Researcher: The target is pyridoxal phosphate homeostasis protein: MENICKNLKKIKSEIESLNPDVKLMAVSKNFNLSVVKKAYECGQRIFGENRMQEAIAKIELAKQDNLDIQWHLIGHLQLNKAKKAAMYFDYIDSMDSLELADKLNNYAFSQNKIINIMLEVNIANDPKKFGFFKNDVLEATRSIVNLKNLKLHGLMCIGPQADEVEIRKAFRDMKSLFEDLKKSFCPDLAELSMGMSDDYKIAIQEGSTIIRIGRGIFGERT

The starting minibinder is: MSELDEYINDQLDEAYAYIKNVSTLLIRDAYNKGIIDAEEYLELRAANRIFQKKLAKIVEAEQSKR

In silico complex, binder last:
């Protein structure tokens, strides 16, 4: 759609006015490669996908077309699919268990490679959500930084479905956790991936480094 | 993988997440409220961790059949 470029320019202008260092991830779930290519032609290079089967098809086609895309898996990753995710994605942002970390590390070791990861944090301690509980992240990170074939780049969360006060508190708690990890034993921790269509301005204000926008870029799925 | 298989695997993920999260929260809340002491907390936390690891293996095995 011709509106994709206008939408990208609008969002990037908003990012620049709030904090120009913030990166935009285009969430391409439910859109085919032709739609992704339109965003790519408008300068977009970082894309997030929720589901493996859908994403792999797009990634393979993007390689055939020589598109220089950085692909992030942002949806929950099943243990039995860890190897395949590591084969296709540049980043796995949904690391939510030590079992997954061990499995990815063992595969990466067998392939003599490093897999880029972020930890998904269940910042609200919601029992129905994925991610490490806030209070468990420090201990989990201690275990994960010892895994030689993983590179921990940052933390990721999804903001709660709540009012602005609650959303801001969640993002502020994420920033505090991020800074605590940097001071402890992750001085190179660089990314804080939080903020989506309805809360990205709050997320930027609270220290997000990556926001994740789908509908605002691609429009409604038809 | 079929849409039915994908649905079943998604349900297993959500169920495992819920079981893991609820047991972790209940033990921690009980400790914070003084219902259990530090020794009981550490015992329950350790047992819960073993249970969760075993359950994760069962879930992975079930998902791999599809």
């Amino acid at each position: 759609m011709e509106n994709i470029c206008k939408n990208l320019k609008k969002i990037k202008s908003e990012i620049e006015s709030l904090n120009p260092d913030v990166k935009l991830m285009a969430v391409s779930k439910n859109f085919n490669l032709s739609v992704v290519k339109k965003a790519y032609e408008c300068g977009q290079r970082i894309f997030g996908e929720n589901r493996m089967q859908e994403a792999i098809a797009k990634i393979e086609l993007a390689k055939q077309d020589n598109l220089d895309i950085q692909w992030h898996l942002i949806g929950h990753l099943q243990l039995n699919k860890a190897k395949k995710a590591a084969m296709y994605f540049d980043y796995i942002d949904s690391m939510d268990s030590l079992e997954l970390a061990d499995k990815l590390n063992n595969y990466a070791f067998s392939q003599n490679k490093i897999i880029n990861i972020m930890l998904e944090v269940n910042i609200a301690n919601d029992p129905k959500k994925f991610g490490f509980f806030k209070n468990d992240v420090l201990e989990a990170t201690r275990s994960i930084v010892n895994l030689k074939n993983l590179k921990l780049h940052g933390l990721m969360c999804i903001g709660p479905q709540a009012d602005e006060v609650e959303i801001r508190k969640a993002f502020r708690d994420m920033k505090s956790l991020f800074e605590d990890l940097k001071k402890s034993f992750c001085p190179d921790l660089a990314e804080l991936s939080m903020g989506m269509s309805d809360d990205y301005k709050i997320a930027i204000q609270e220290g997000s480094t990556i926001i994740r926008i789908g509908r605002g870029i691609f429009g409604e799925r038809t | 993988m079929s849409e039915l298989d994908e649905y079943i695997n998604d349900q297993l993920d959500e169920a495992y997440a819920y079981i893991k999260n609820v047991s972790t929260l209940l033990i921690r809340d009980a400790y914070n409220k003084g219902i259990i002491d530090a020794e009981e907390y550490l015992e329950l936390r350790a047992a819960n961790r073993i249970f969760q690891k075993k359950l994760a293996k069962i879930v992975e095995a079930e998902q791999s059949k599809r």

Modeller: All structures and binding outcomes here are computed, not measured.

Researcher: What comes of Asp13 to Ser and Arg28 to Tyr, in the binder's first helix? Asp13 touches target His76 and Phe130 and hydrogen-bonds to Gln78; Arg28 forms a salt bridge with target Asp136.

Modeller: The variant ranks better and becomes the reference, the design that further edits build on. Ser13 touches only target Phe130, Tyr28 lies against and hydrogen-bonds to Asn135, and binder Leu25 gains target Asn125. Either edit could be responsible.

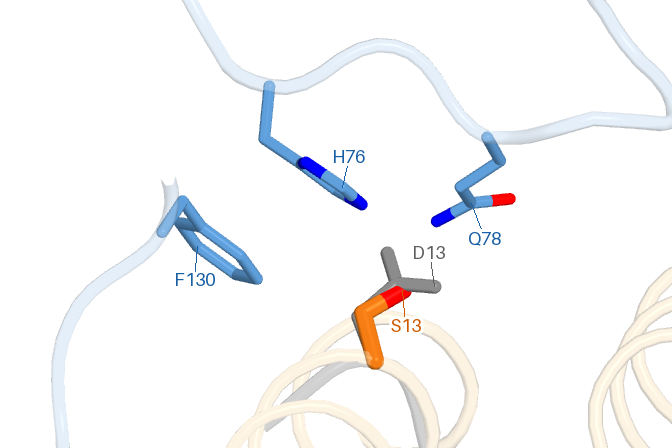
Asp13 to Ser, with the old side chain gray, the new one orange, and target His76, Gln78 and Phe130 blue. These views use one predicted model apiece and draw its polar contacts as dashes; the text counts only contacts that most of the models share.

Researcher: And Glu6 to Asp with Thr24 to Ile? In that same helix, Glu6 pairs with target Arg51, and Thr24 rests on target Phe133.

Modeller: Predicted affinity falls sharply, and the binder cannot be placed reliably. Asp may be too short for the salt bridge, or Ile too bulky beside the ring.

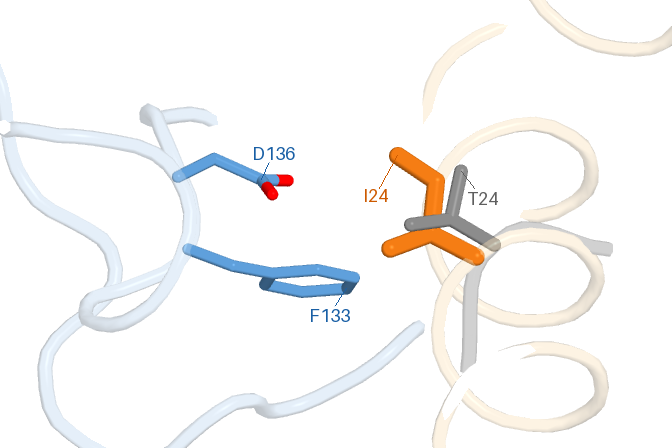
Thr24 to Ile, overlaid on the reference pose, near target Phe133 and Asp136.

Researcher: What about Ala17 to Pro and Asn21 to Trp, midway along that helix? Ala17 touches target Phe130; Asn21 hydrogen-bonds to the target backbone at Pro127 and Lys129 and touches Phe133.

Modeller: This ranks far worse, with no dependable pose. Proline probably disrupts the helix, and Trp is unlikely to reproduce a small amide's backbone bonds.

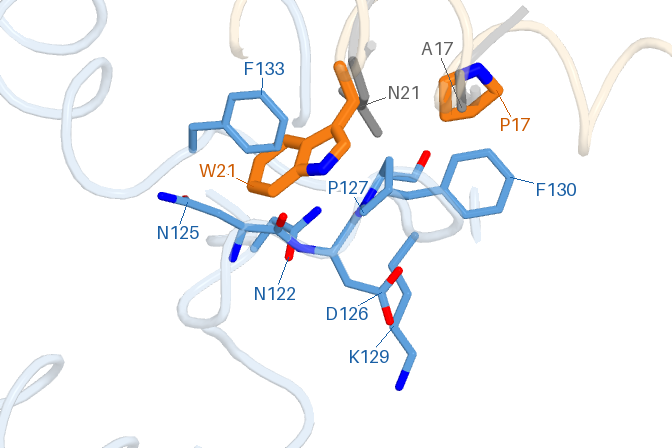
Ala17 to Pro and Asn21 to Trp on the reference pose, by target Pro127, Lys129, Phe130 and Phe133.

Researcher: Asn9 to Phe and Lys20 to Gly? These first-helix residues only graze target Gln78 and Asp96, respectively.

Modeller: The pair is predicted to impair binding severely, leaving the pose uncertain. Such faint contacts hardly explain it, though glycine may loosen the helix.

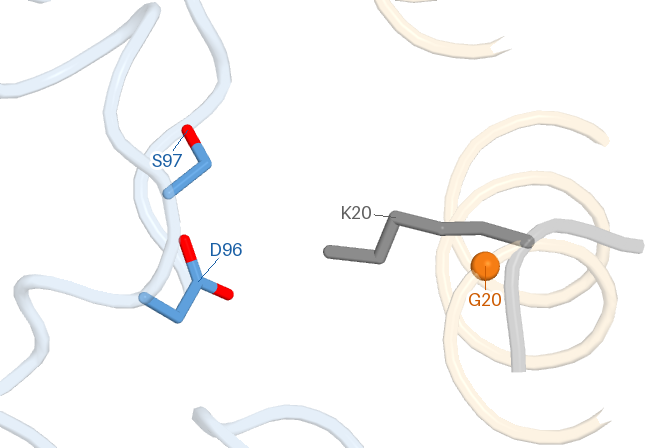
Lys20 to Gly, overlaid on the reference pose, near target Asp96 and Ser97.

Researcher: How about Glu6 to Met and Lys53 to Tyr? Glu6 pairs with target Arg51, while Lys53, in the second helix, lies against target Glu99.

Modeller: It is far inferior by the score. The binder sits differently, and neither new residue holds a consistent contact. The lost charges may help orient it.

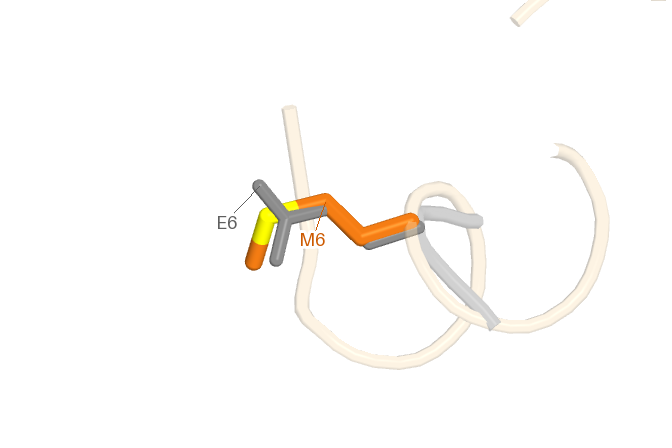
Glu6 to Met, with the old binder overlaid on the new pose and no target residue near enough to draw.

Researcher: Take Tyr28 to Ala and Arg45 to Met. Tyr28 bonds to target Asn135, and second-helix Arg45 pairs with target Glu139.

Modeller: That variant is predicted to bind much more weakly, and its placement is unclear. Neither replacement can make those polar contacts, which may leave this end unanchored.

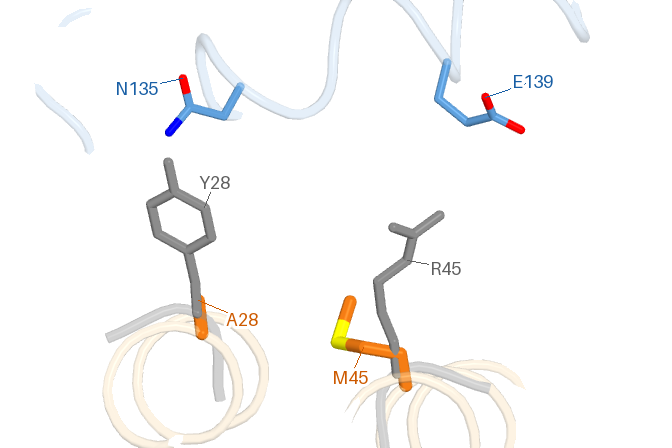
Tyr28 to Ala and Arg45 to Met, with target Asn135 and Glu139.

Researcher: And Met1 to Ser with Arg49 to His? Met1, at the binder's tip, brushes target Gln53 and Lys81; second-helix Arg49 has no stable partner in this reference.

Modeller: It ranks far worse. Neither new residue engages the target steadily, while binder Leu25 loses target Asn125 and binder Tyr28 loses its bond to target Asn135. The effect may be indirect.

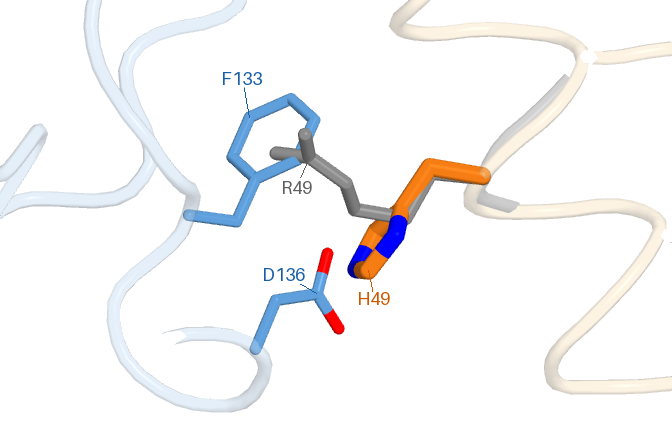
Arg49 to His, with the old binder overlaid on the new pose, near target Phe133 and Asp136.

Researcher: What of Thr24 to Phe and Lys53 to Asn, where the originals touch target Phe133 and Glu99, respectively?

Modeller: Predicted affinity drops steeply, and no trustworthy pose emerges. Phe may crowd the target's ring, or the positive charge near Glu99 may be missed.

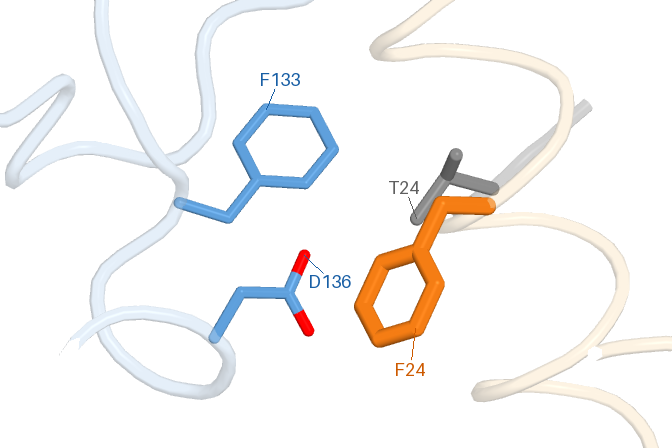
Thr24 to Phe, overlaid on the reference pose, beside target Phe133 and Asp136.

Researcher: Tyr28 to Asn and Glu60 to Gln? Tyr28 meets target Asn135; Glu60, late in the second helix, rests on target Leu79 and Asn80 and pairs with Lys103.

Modeller: By the score this is much inferior, with an unresolved pose. Gln keeps Glu's shape without its charge, and Asn lacks Tyr's reach; either loss could matter.

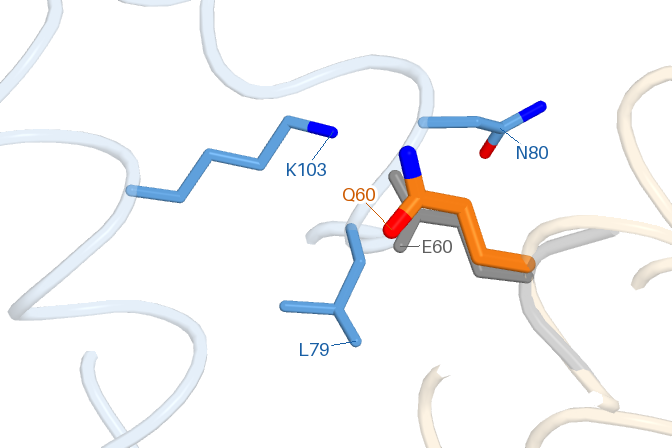
Glu60 to Gln, with target Leu79, Asn80 and Lys103.

Researcher: Consider Met1 to Tyr and Glu60 to Lys. Met1 skims target Gln53 and Lys81, and Glu60 has that bridge to target Lys103.

Modeller: Binding is predicted to be far weaker, again without a reliable placement. Lys60 would face another lysine, so both Glu60 variants suggest an acid belongs here, though neither isolates it.

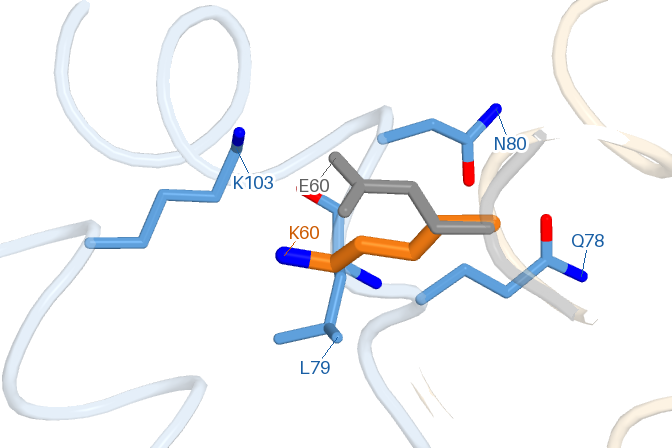
Glu60 to Lys on the reference pose, near target Gln78, Leu79, Asn80 and Lys103.

Researcher: What about Glu14 to Tyr and Ala17 to Val, in the first helix? Glu14 just reaches target Phe130, and Ala17 sits against it.

Modeller: Predicted affinity rises, and both edits join the reference. Tyr14 and Val17 each press against target Phe130, plausibly covering its ring with more nonpolar surface.

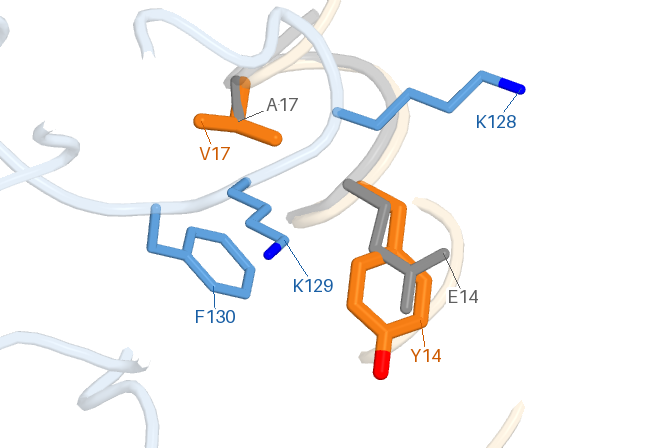
Glu14 to Tyr and Ala17 to Val, with target Lys128, Lys129 and Phe130.

Researcher: And Thr24 to Arg with Ser64 to His? Thr24 touches target Phe133; Ser64, near the binder's end, grazes target Asn80.

Modeller: The variant ranks far worse. Yet Arg24 keeps target Phe133 and adds a salt bridge to Asp136, while His64 rests on Asn80. These contacts don't explain the loss.

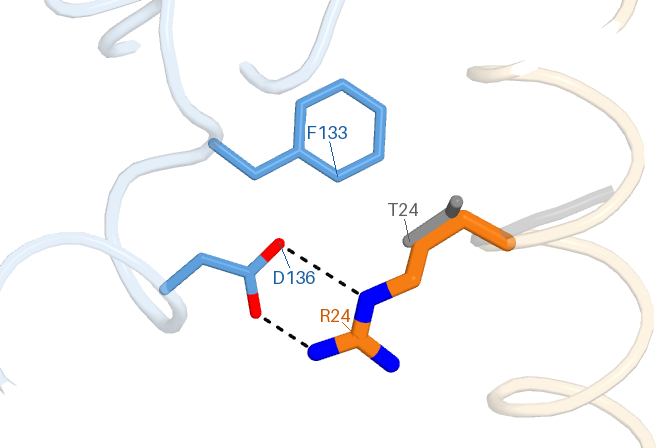
Thr24 to Arg, with target Phe133 and Asp136.

Researcher: Tyr18 to His and Arg49 to Gln? First-helix Tyr18 lies on target Pro127 and Lys128, and in this reference Arg49 pairs with target Glu99.

Modeller: This is predicted to bind more weakly. His18 keeps both contacts, but Gln49 has no lasting partner. The missing salt bridge or the smaller ring could account for it.

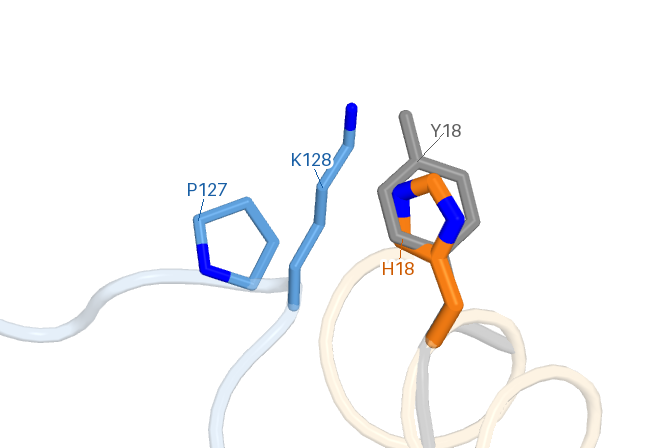
Tyr18 to His, with target Pro127 and Lys128.

Researcher: How do Ser13 to Thr and Ala56 to Gln fare? Ser13 touches target Phe130, and second-helix Ala56 brushes target Leu79.

Modeller: They are predicted to impair binding greatly. Thr13 touches target His76 and Phe130 and hydrogen-bonds to Gln78; Gln56 meets target Leu79 and Glu99. Despite the added contacts, there may be little room for larger side chains.

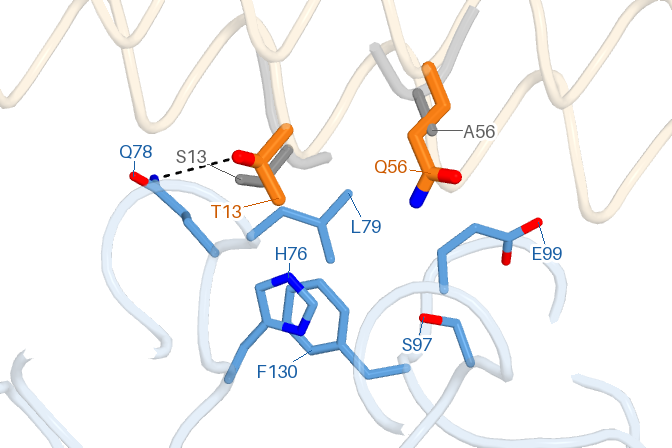
Ser13 to Thr and Ala56 to Gln, with target His76, Gln78, Leu79, Glu99 and Phe130.

Researcher: What of Asp10 to Asn, in the first helix, and Arg49 to Met? The originals form salt bridges with target Arg51 and Glu99, respectively.

Modeller: Predicted affinity falls a long way. Asn10 hydrogen-bonds to target Gln78 instead, and Met49 makes no consistent contact. Losing both charge pairs is the likely cost.

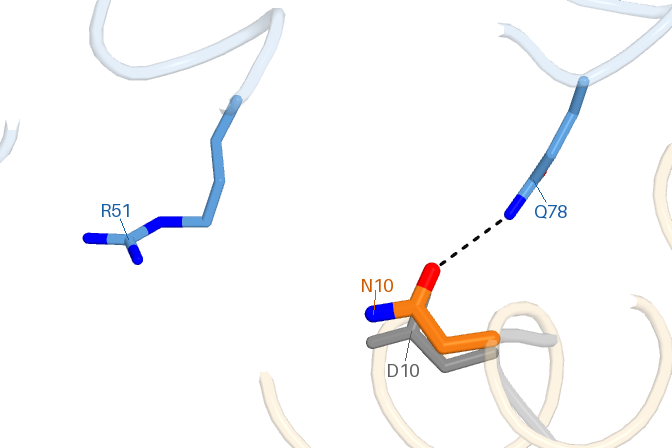
Asp10 to Asn, with target Arg51 and Gln78.

Researcher: Lys53 to Ser and Gln63 to Lys, both in the second helix? Lys53 touches target Glu99, and Gln63 touches target Gln78.

Modeller: It ranks much worse, and its pose is uncertain. Each variant replacing Lys53 does badly, suggesting that lysine suits its acidic neighbour, but each carries another edit too.

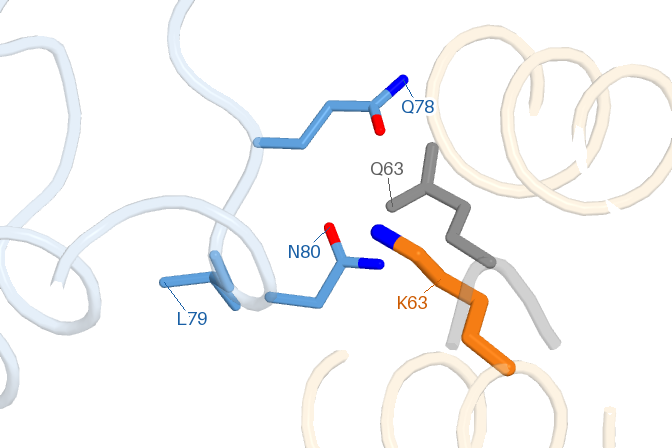
Gln63 to Lys, with target Gln78, Leu79 and Asn80.

Researcher: And Ser13 to Glu with Val17 to Gln? Both currently sit against target Phe130.

Modeller: The variant is inferior by the score. Glu13 leaves target Phe130 for Gln78 and a hydrogen bond to His76; Gln17 touches His76 and Phe130. Binder Glu6 gains a bridge to target Lys81, and binder Gln63 bonds to target Gln78 and touches Asn80. These gains may not repay putting larger polar groups beside Phe130.

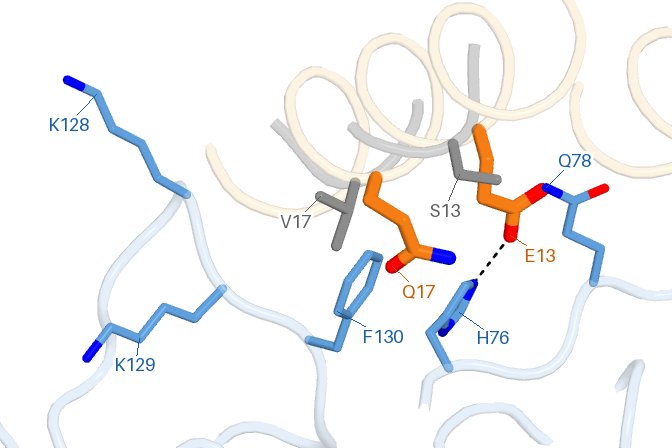
Ser13 to Glu and Val17 to Gln, with target His76, Gln78 and Phe130.

Researcher: What about Lys20 to Ile and Asn48 to Leu, one in each helix? Neither holds a steady contact with the target now.

Modeller: This is predicted to bind more tightly and becomes the reference. Neither new residue engages the target consistently. Binder Tyr28 gains target Phe133 and binder Ala56 gains target Glu99, while binder Arg45 loses target Glu139. The nonpolar side chains may stabilize the helices, but the contacts don't establish a cause.

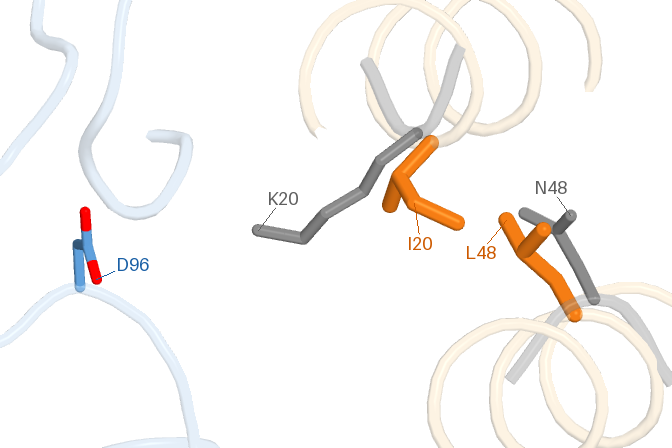
Lys20 to Ile and Asn48 to Leu, with target Asp96.

Researcher: Which design is best overall?

Modeller: That one, carrying Ser13, Tyr14, Val17, Ile20, Tyr28 and Leu48. It ranks far better than the start, with a confidently predicted interface: MSELDEYINDQLSYAYVYIINVSTLLIYDAYNKGIIDAEEYLELRAALRIFQKKLAKIVEAEQSKR

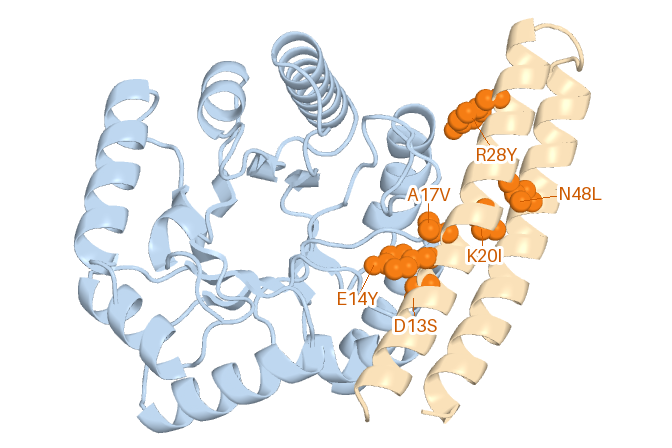
The final complex, with the target pale blue, the binder pale orange and the changed side chains as orange spheres.

Researcher: So what does this target want from a binder?

Modeller: The predictions favor a first helix fitted to the target loop from Pro127 to Phe133. Small Ser13, aromatic Tyr14 and nonpolar Val17 surround target Phe130. Binder Tyr18 and Leu25 cover target Pro127, Asn21 offers an amide to the loop's backbone, and compact Thr24 and aromatic Tyr28 meet target Phe133, with Tyr28 now hydrogen-bonding to Asp136.

Around that patch, they favor complementary charges: binder Glu6 and Asp10 with target Arg51, binder Glu60 with target Lys103, and binder Arg45 with target Asp136. Binder Arg49, now against target Leu98, and Lys53 also seem worth keeping.

They disfavor neutralizing or reversing those charges, putting proline or glycine in the first helix, and enlarging binder positions 13, 21, 24 or 56. Because the edits come in pairs, each single-position preference remains an inference.